Q: The target is a LIM zinc-binding domain-containing protein from Cyclophyllidea, possibly just one domain of it.

Target sequence: MTSANMLNCTKCMQPIGSVEPVLALNKRWHPGCFVCEGCNCNLVDKNFSSNMNAPFCETCFNKSYRPNCKKCSQPIVSDQKYAVIGGKPFHATCFVCEVCQKSLYGGKYADRKGRITCLAHR

Starting minibinder: SKEEKALKEIQKFLSDEIKKNPIYIDELKKKIEKILKKYGFKFSFGGNKKYAKLFQKIQYLMQFFIKNGALPPDLFKN

The predicted pose of the binder on its target:
Amino acid sequence: MTSANMLNCTKCMQPIGSVEPVLALNKRWHPGCFVCEGCNCNLVDKNFSSNMNAPFCETCFNKSYRPNCKKCSQPIVSDQKYAVIGGKPFHATCFVCEVCQKSLYGGKYADRKGRITCLAHR
Amino acid sequence: SKEEKALKEIQKFLSDEIKKNPIYIDELKKKIEKILKKYGFKFSFGGNKKYAKLFQKIQYLMQFFIKNGALPPDLFKN
Repeated sequence: MTSANMLNCTKCMQPIGSVEPVLALNKRWHPGCFVCEGCNCNLVDKNFSSNMNAPFCETCFNKSYRPNCKKCSQPIVSDQKYAVIGGKPFHATCFVCEVCQKSLYGGKYADRKGRITCLAHR
Repeated sequence: SKEEKALKEIQKFLSDEIKKNPIYIDELKKKIEKILKKYGFKFSFGGNKKYAKLFQKIQYLMQFFIKNGALPPDLFKN
């Protein structure tokens, strides 16, 4: 039974009533309930990110949910180029041949149980 | 609506991209911006406040896709 909950605030689960709802994440929110899940700052009319339908300010999202590069274990920050290879994220600068350090970003490569090389060093 | 059509095309695009390896995220973002432009949205991942609701929906799709290697099961539910 899901239709009765369509008018409820996603955060507090109470009816929104006559208040103009915030429409975000394909859900409805009281304006006072549309807050960062990490720090509770209000996100109305602000840029934000989400994880599993929970909103976060950019600071909290980057701190908690930024993907970590599989090679260097450092976070991939918002303006760094990266690729997902075998379901795992890598900085563009970390996606290199293990033998010769040649960039493989945008190119051909071999992956043998996590050993990443250019085709010449397969 | 135009927004719904754009989001459905983006969903189909991402479902095809999930099968690829590697997935270059900067190129993925550019192709999504191109799809949105086709439907009349001058959207940018660089912080265009005019399309905040649309940006939010696309960001959710992207983050779920990047984290899980799959699309969210309730993409258009509300």

A: All structures and binding outcomes here are computed, not measured.

Q: Are the binder mutations D26Y and Q56A likely to hurt the interaction?

A: Yes, they likely hurt it. In the starting design, D26 touches target K81 and hydrogen-bonds to target Y105, while Q56 rests against target L25. The variant cannot be placed reliably, and neither mutation can be blamed separately.

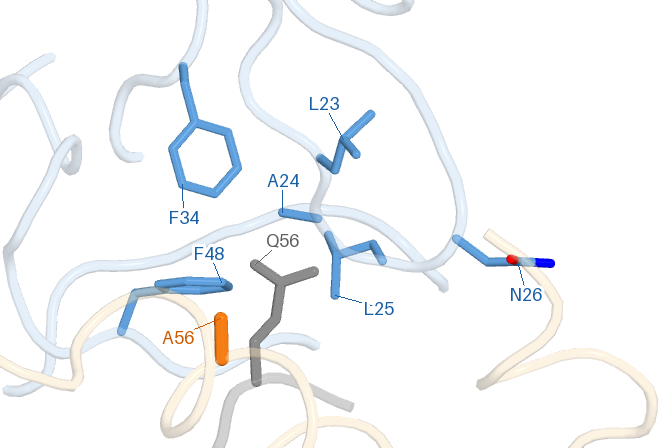
Q56A near target L25 and F48, with the old side chain gray, the new one orange and target residues blue. Here and below, any dashes link polar atoms that lie close in one sampled model; a bond that most other predictions lack is treated as absent in the text.

Q: Would you expect I25L with Y60H to help engage the target?

A: No, they should hinder engagement. I25, in the binder's second helix, pairs its backbone with target Y82 and touches Y82 and V84; Y60 has no steady partner. Leucine's different branching may fit less well, but no dependable complex emerges to check.

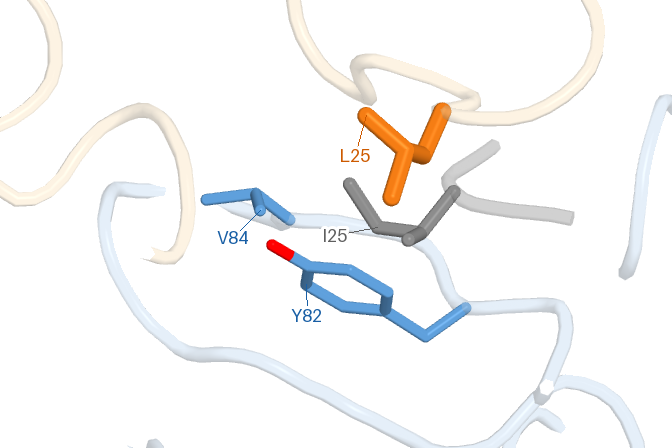
I25L beside target Y82 and V84.

Q: Briefly: N21M plus N78D and binding?

A: They are predicted to impair it. Binder loop residue N21 touches target I85 and hydrogen-bonds to the G86 backbone, while N78 has no lasting contact. Methionine may forfeit that bond, though the variant's placement is uncertain.

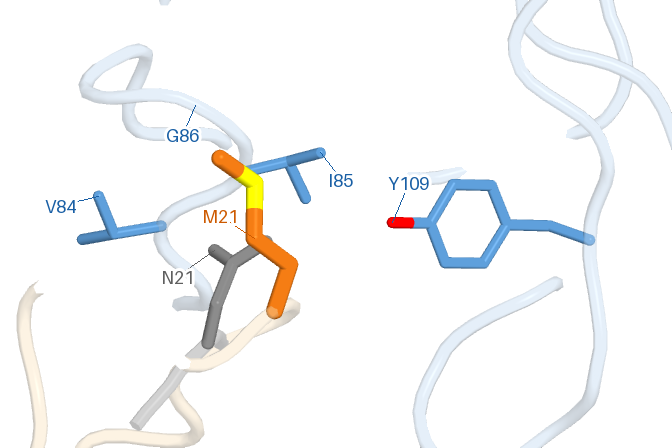
N21M near target I85 and G86.

Q: Is P22Y worth synthesizing for tighter binding?

A: No, it is predicted to bind worse, with no reliable placement. P22 lies against target I85 and Y109. Proline's compact, rigid ring may hold this binder loop in a shape that tyrosine cannot.

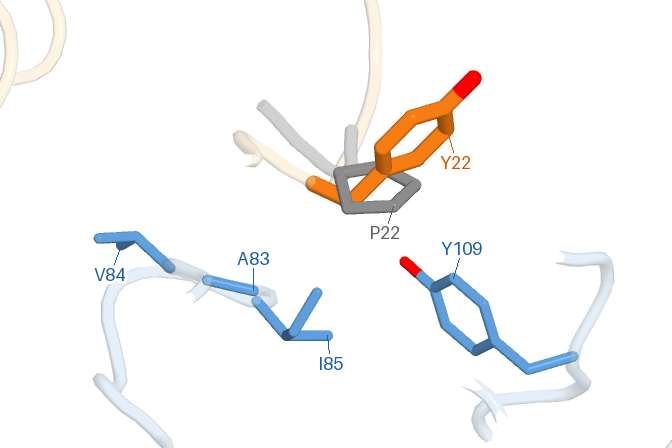
P22Y near target I85 and Y109.

Q: True or false: Y24L with I25A changes binding very little.

A: False; predicted binding deteriorates, and no convincing complex forms. Binder Y24 touches target A83, Y105 and G106 and hydrogen-bonds to the G106 backbone. Shrinking both it and I25 plausibly removes too much contact surface.

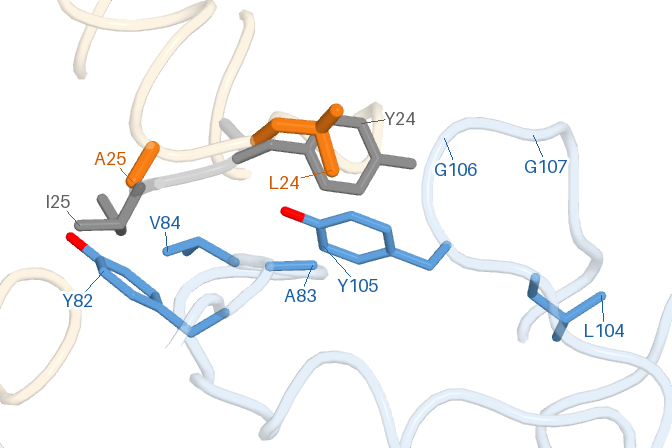
Y24L and I25A near target Y82, V84, Y105 and G106.

Q: If Q56I and L75K were made, would binding suffer?

A: No, it should hold steady. Position 56, in the binder's third helix, trades target L25 for F48, while position 75 stays unengaged. The starting design remains the parent, the best so far on which each step builds.

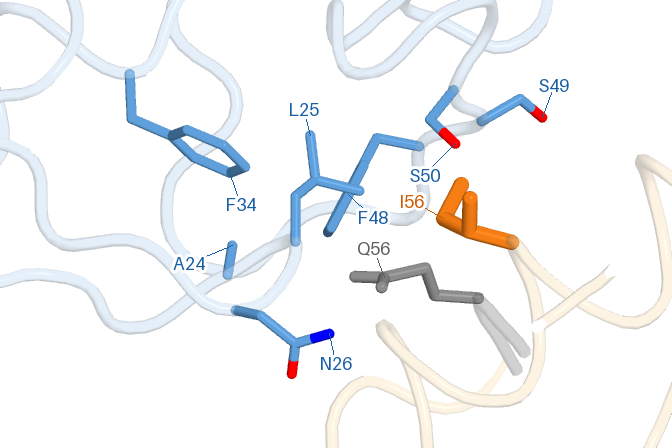
Q56I near target L25 and F48.

Q: Are Y60M and Q63Y likely to hurt the interaction?

A: No, they should actually help, and both carry forward. Unlike Y60, M60 settles against target S50, N51 and F61. Q63 touched only target F61, whereas Y63 also reaches Y65 and P67. The binder shifts, losing some contacts, while its K67 gains a hydrogen bond to the target's S64 backbone. Flexible methionine and an aromatic ring seem to suit this largely hydrophobic patch, though the credit is shared.

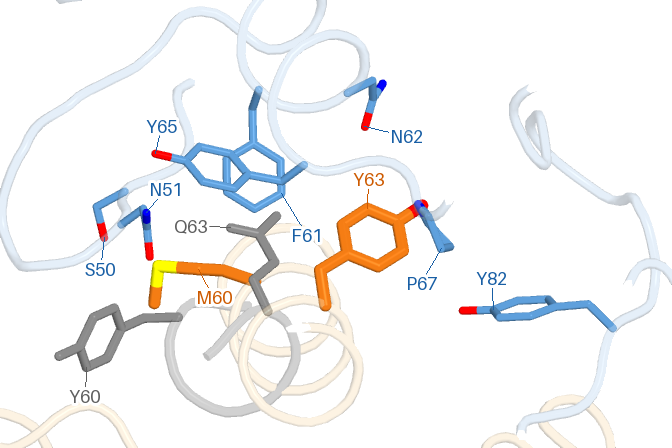
Q63Y and Y60M near target N51, F61, Y65 and P67.

Q: Would you expect K67I with N78H to help?

A: No, predicted engagement seems unaffected, so the parent stays. Binder position 67 gives up the S64 bond and its contact with target Y65, touching target P67 instead. Position 78 loses only a faint contact with target N26.

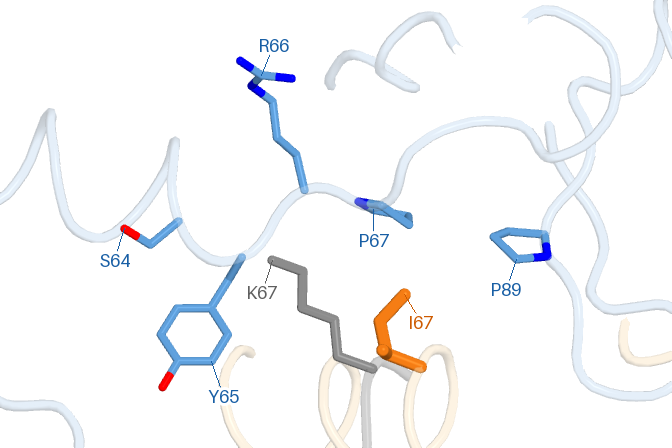
K67I near target S64, Y65 and P67.

Q: Briefly: K53E plus Q59E and binding?

A: They are predicted to improve it, and both join the parent. Neither glutamate contacts the target steadily here, but binder Q56 gains a hydrogen bond to target S50, M60 reaches Y65, and Y63 reaches R66. Added negative charge might complement the target's lysines and arginines, although the contacts don't establish that.

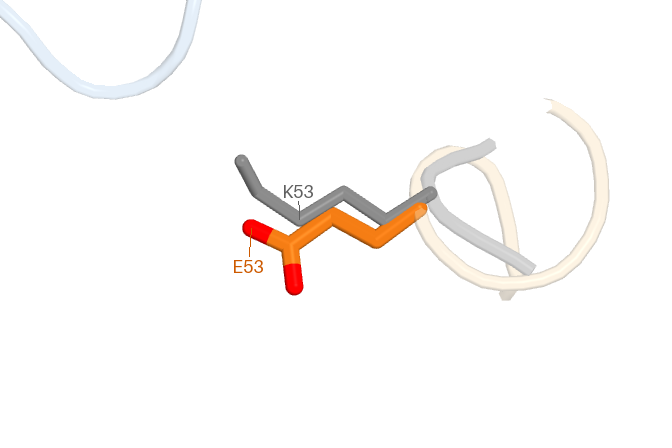
K53E, with the old binder overlaid on the new pose and no target residue close enough to draw.

Q: Is I25Y with K67F worth synthesizing?

A: No, it is predicted to bind worse. Binder Y25 keeps the backbone pairing with target Y82 and adds K81. F67 loses the S64 bond but spreads across target P67, Y82, V84 and P89. The binder shifts and M60 leaves target Y65, so the new contacts may cost a better overall fit.

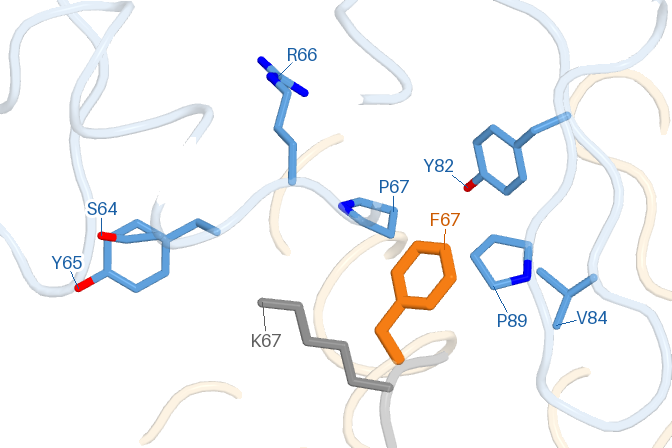
K67F near target P67, Y82, V84 and P89.

Q: True or false: compared with the parent, L61M changes binding very little.

A: False; predicted binding improves, and M61 is kept. Neither side chain touches the target steadily, but binder D26 gains a salt bridge to target K81. The effect may be indirect, through how the binder's helices settle together.

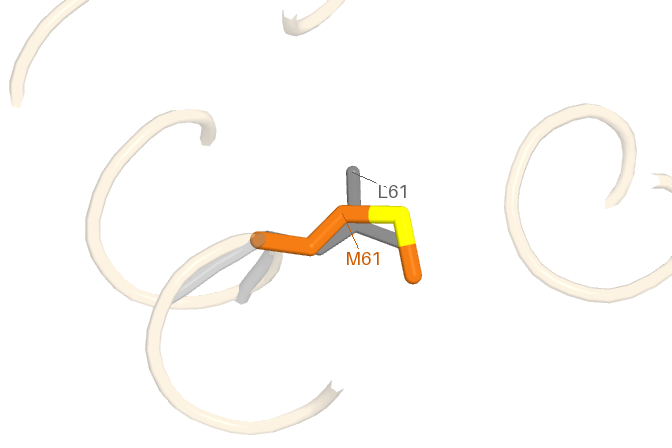
L61M, with no target residue close enough to draw.

Q: If F45H were made, would binding suffer?

A: Yes, it is expected to suffer. This binder loop position has no steady target contact either way. Elsewhere, binder E59 gains a salt bridge to target R66 and K67 leaves target P67, which doesn't clearly explain the decline.

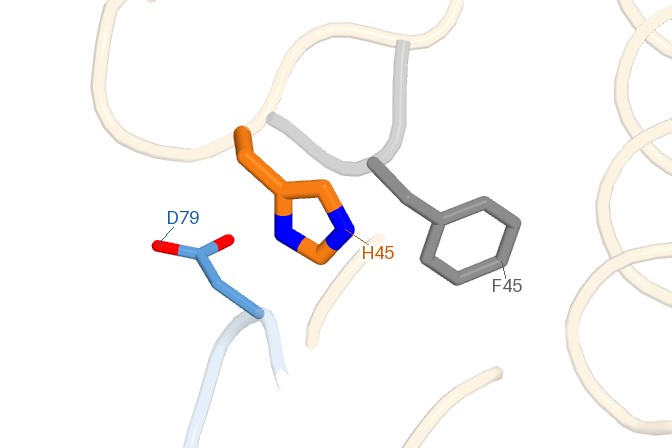
F45H near target D79, with the old binder overlaid on the new pose.

Q: Are N21S and K67W likely to hurt the interaction?

A: Yes, they likely hurt it badly. Binder S21 preserves the bond to target G86. W67 loses target S64 and Y65 and reaches V84 and P89. The binder shifts, breaking its D26 salt bridge and Q56 hydrogen bond. Tryptophan's bulk is a plausible cause, though it isn't tested alone.

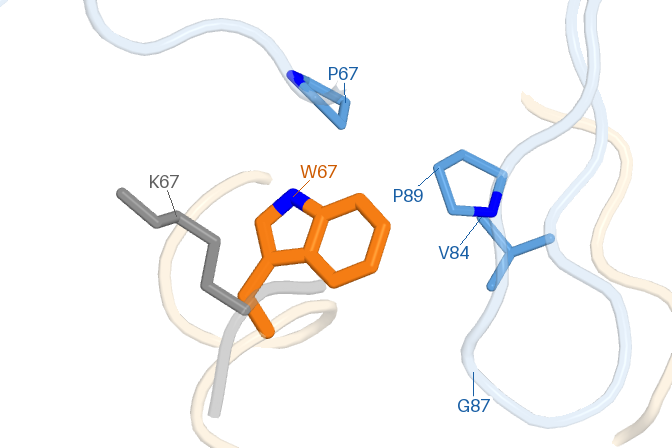
K67W near target P67, V84 and P89, with the old binder overlaid on the new pose.

Q: Would you expect I18F to help?

A: Yes, it should help, and it enters the parent. I18, in the binder's first helix, has no steady target contact, and F18 only grazes target V84. So slight a touch hardly explains the gain; the ring may instead support the neighboring binding loop.

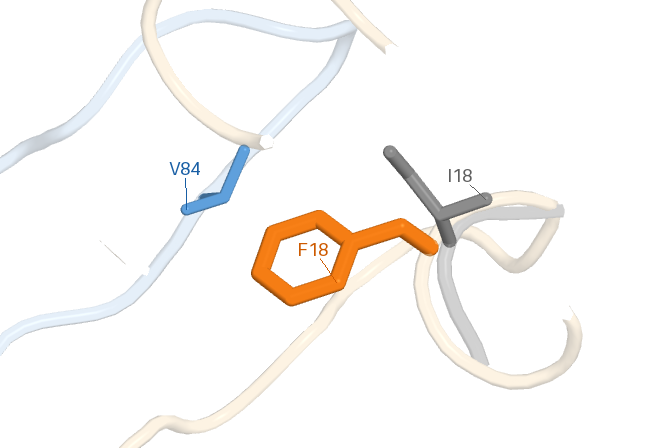
I18F near target V84.

Q: Briefly: F18M plus Y63G and binding?

A: They are predicted to impair it. Binder M18 loses the light touch on target V84. Where Y63 covered target F61, Y65, R66 and P67, glycine merely brushes Y65 and P67. Losing the ring probably matters, and glycine can loosen a helix, but F18M may contribute too.

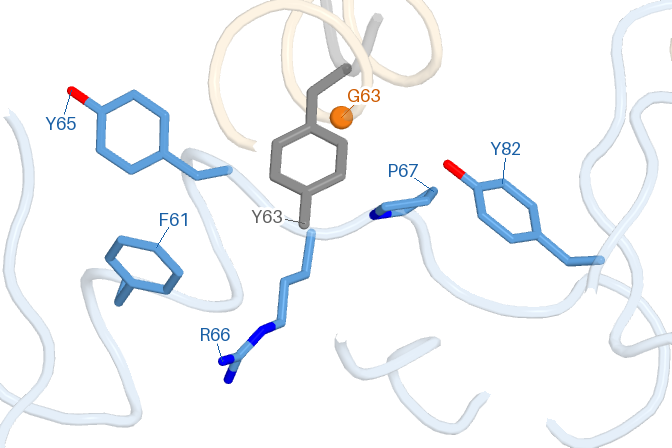
Y63G near target F61, Y65, R66 and P67.

Q: Is M60P worth synthesizing?

A: No, it is predicted to bind far worse. Binder M60 lies against target N51, F61 and Y65, while proline scarcely reaches N51. Lacking a backbone NH, proline probably also distorts the third helix.

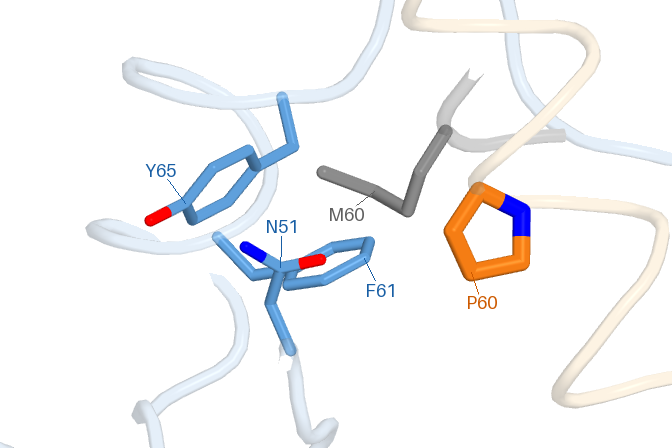
M60P near target N51, F61 and Y65.

Q: True or false: K67F alone changes binding very little.

A: False; predicted binding deteriorates sharply. Binder K67 hydrogen-bonds to the backbone of target S64 and Y65. Phenylalanine instead leans on R66 and P67, and binder Y63 loses target F61. Since isoleucine was tolerated earlier without such bonds, the ring's bulk may matter more than their loss.

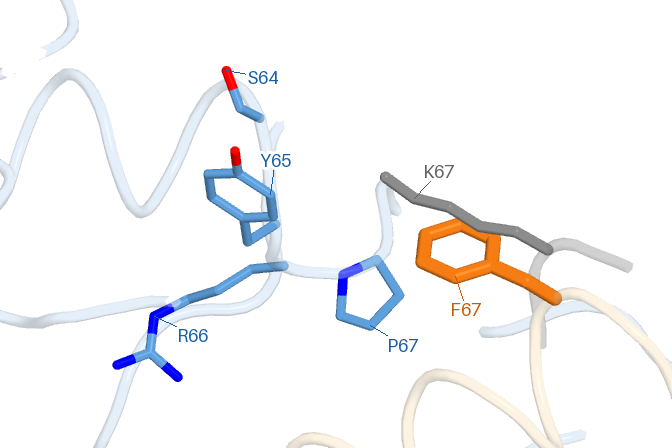
K67F near target S64, Y65, R66 and P67.

Q: If K67Y were made, would binding suffer?

A: Yes, it is expected to suffer greatly. Tyrosine trades lysine's bonds for one to the target's R66 backbone and touches P67, but binder Y63 again loses target F61. A hydroxyl apparently cannot make up for a ring that unsettles its neighbor.

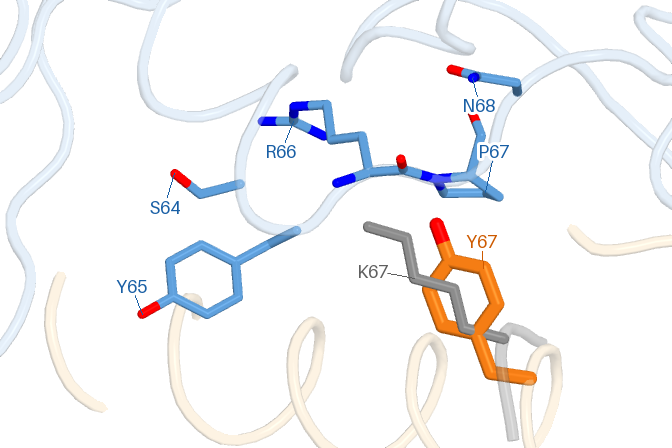
K67Y near target S64, R66 and P67.

Q: Is Y63F likely to hurt the interaction?

A: No, predicted binding stays about the same, and the parent is retained. Binder F63 keeps target F61, R66 and P67, though it loses Y65, and Q56 loses its bond to target S50. The ring seems to matter more than the hydroxyl.

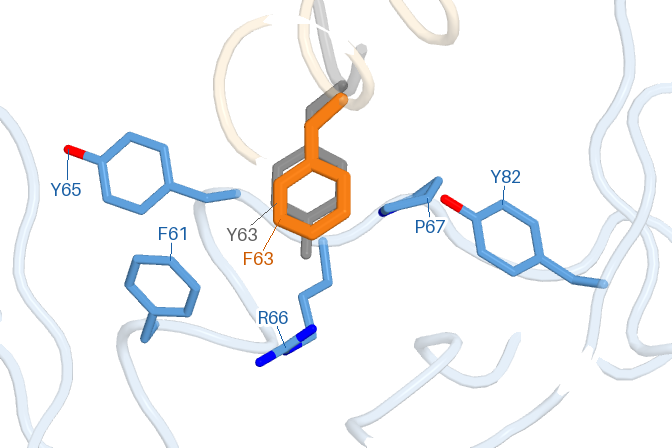
Y63F near target F61, Y65, R66 and P67.

Q: Which design is best overall?

A: The one carrying I18F, K53E, Q59E, Y60M, L61M and Q63Y. It is predicted to bind far better than the start, with a confidently modelled interface.

Final sequence: SKEEKALKEIQKFLSDEFKKNPIYIDELKKKIEKILKKYGFKFSFGGNKKYAELFQKIEMMMYFFIKNGALPPDLFKN

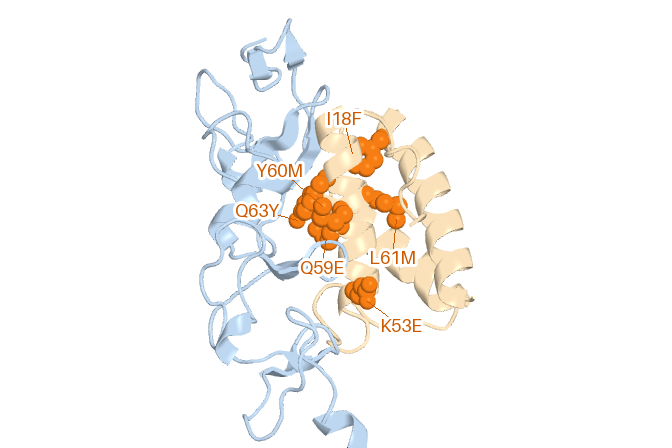
The final complex, with the target pale blue, the binder pale orange and the mutated side chains as orange spheres.

Q: What does this target want from a binder?

A: The predictions favor two contact regions. In the first, binder I23 and I25 pair backbones with the target strand at V84 and Y82. Compact P22 meets target Y109, aromatic Y24 covers A83, Y105 and G106, and polar N21 and D26 hydrogen-bond to G86 and Y105. Every variant altering this stretch fares worse, though only P22Y is tested alone.

In the second, the binder's third helix covers the target surface around F61, Y65 and P67. The predictions favor flexible, hydrophobic methionine at 60, an aromatic ring at 63, and slender lysine at 67 reaching the target backbone. Hydrophobic I66 touches target P67, Y82, V84 and P89, while polar E53 and Q56 bond to target N53 and S50. At or beyond the interface's edge, keep binder F18, F45 and M61, and glutamate at 59 alongside E53.

Avoid proline at 60, aromatic residues at 67 and, less certainly, glycine at 63. Extra contacts at one position do not ensure better predicted binding when its neighbors lose theirs.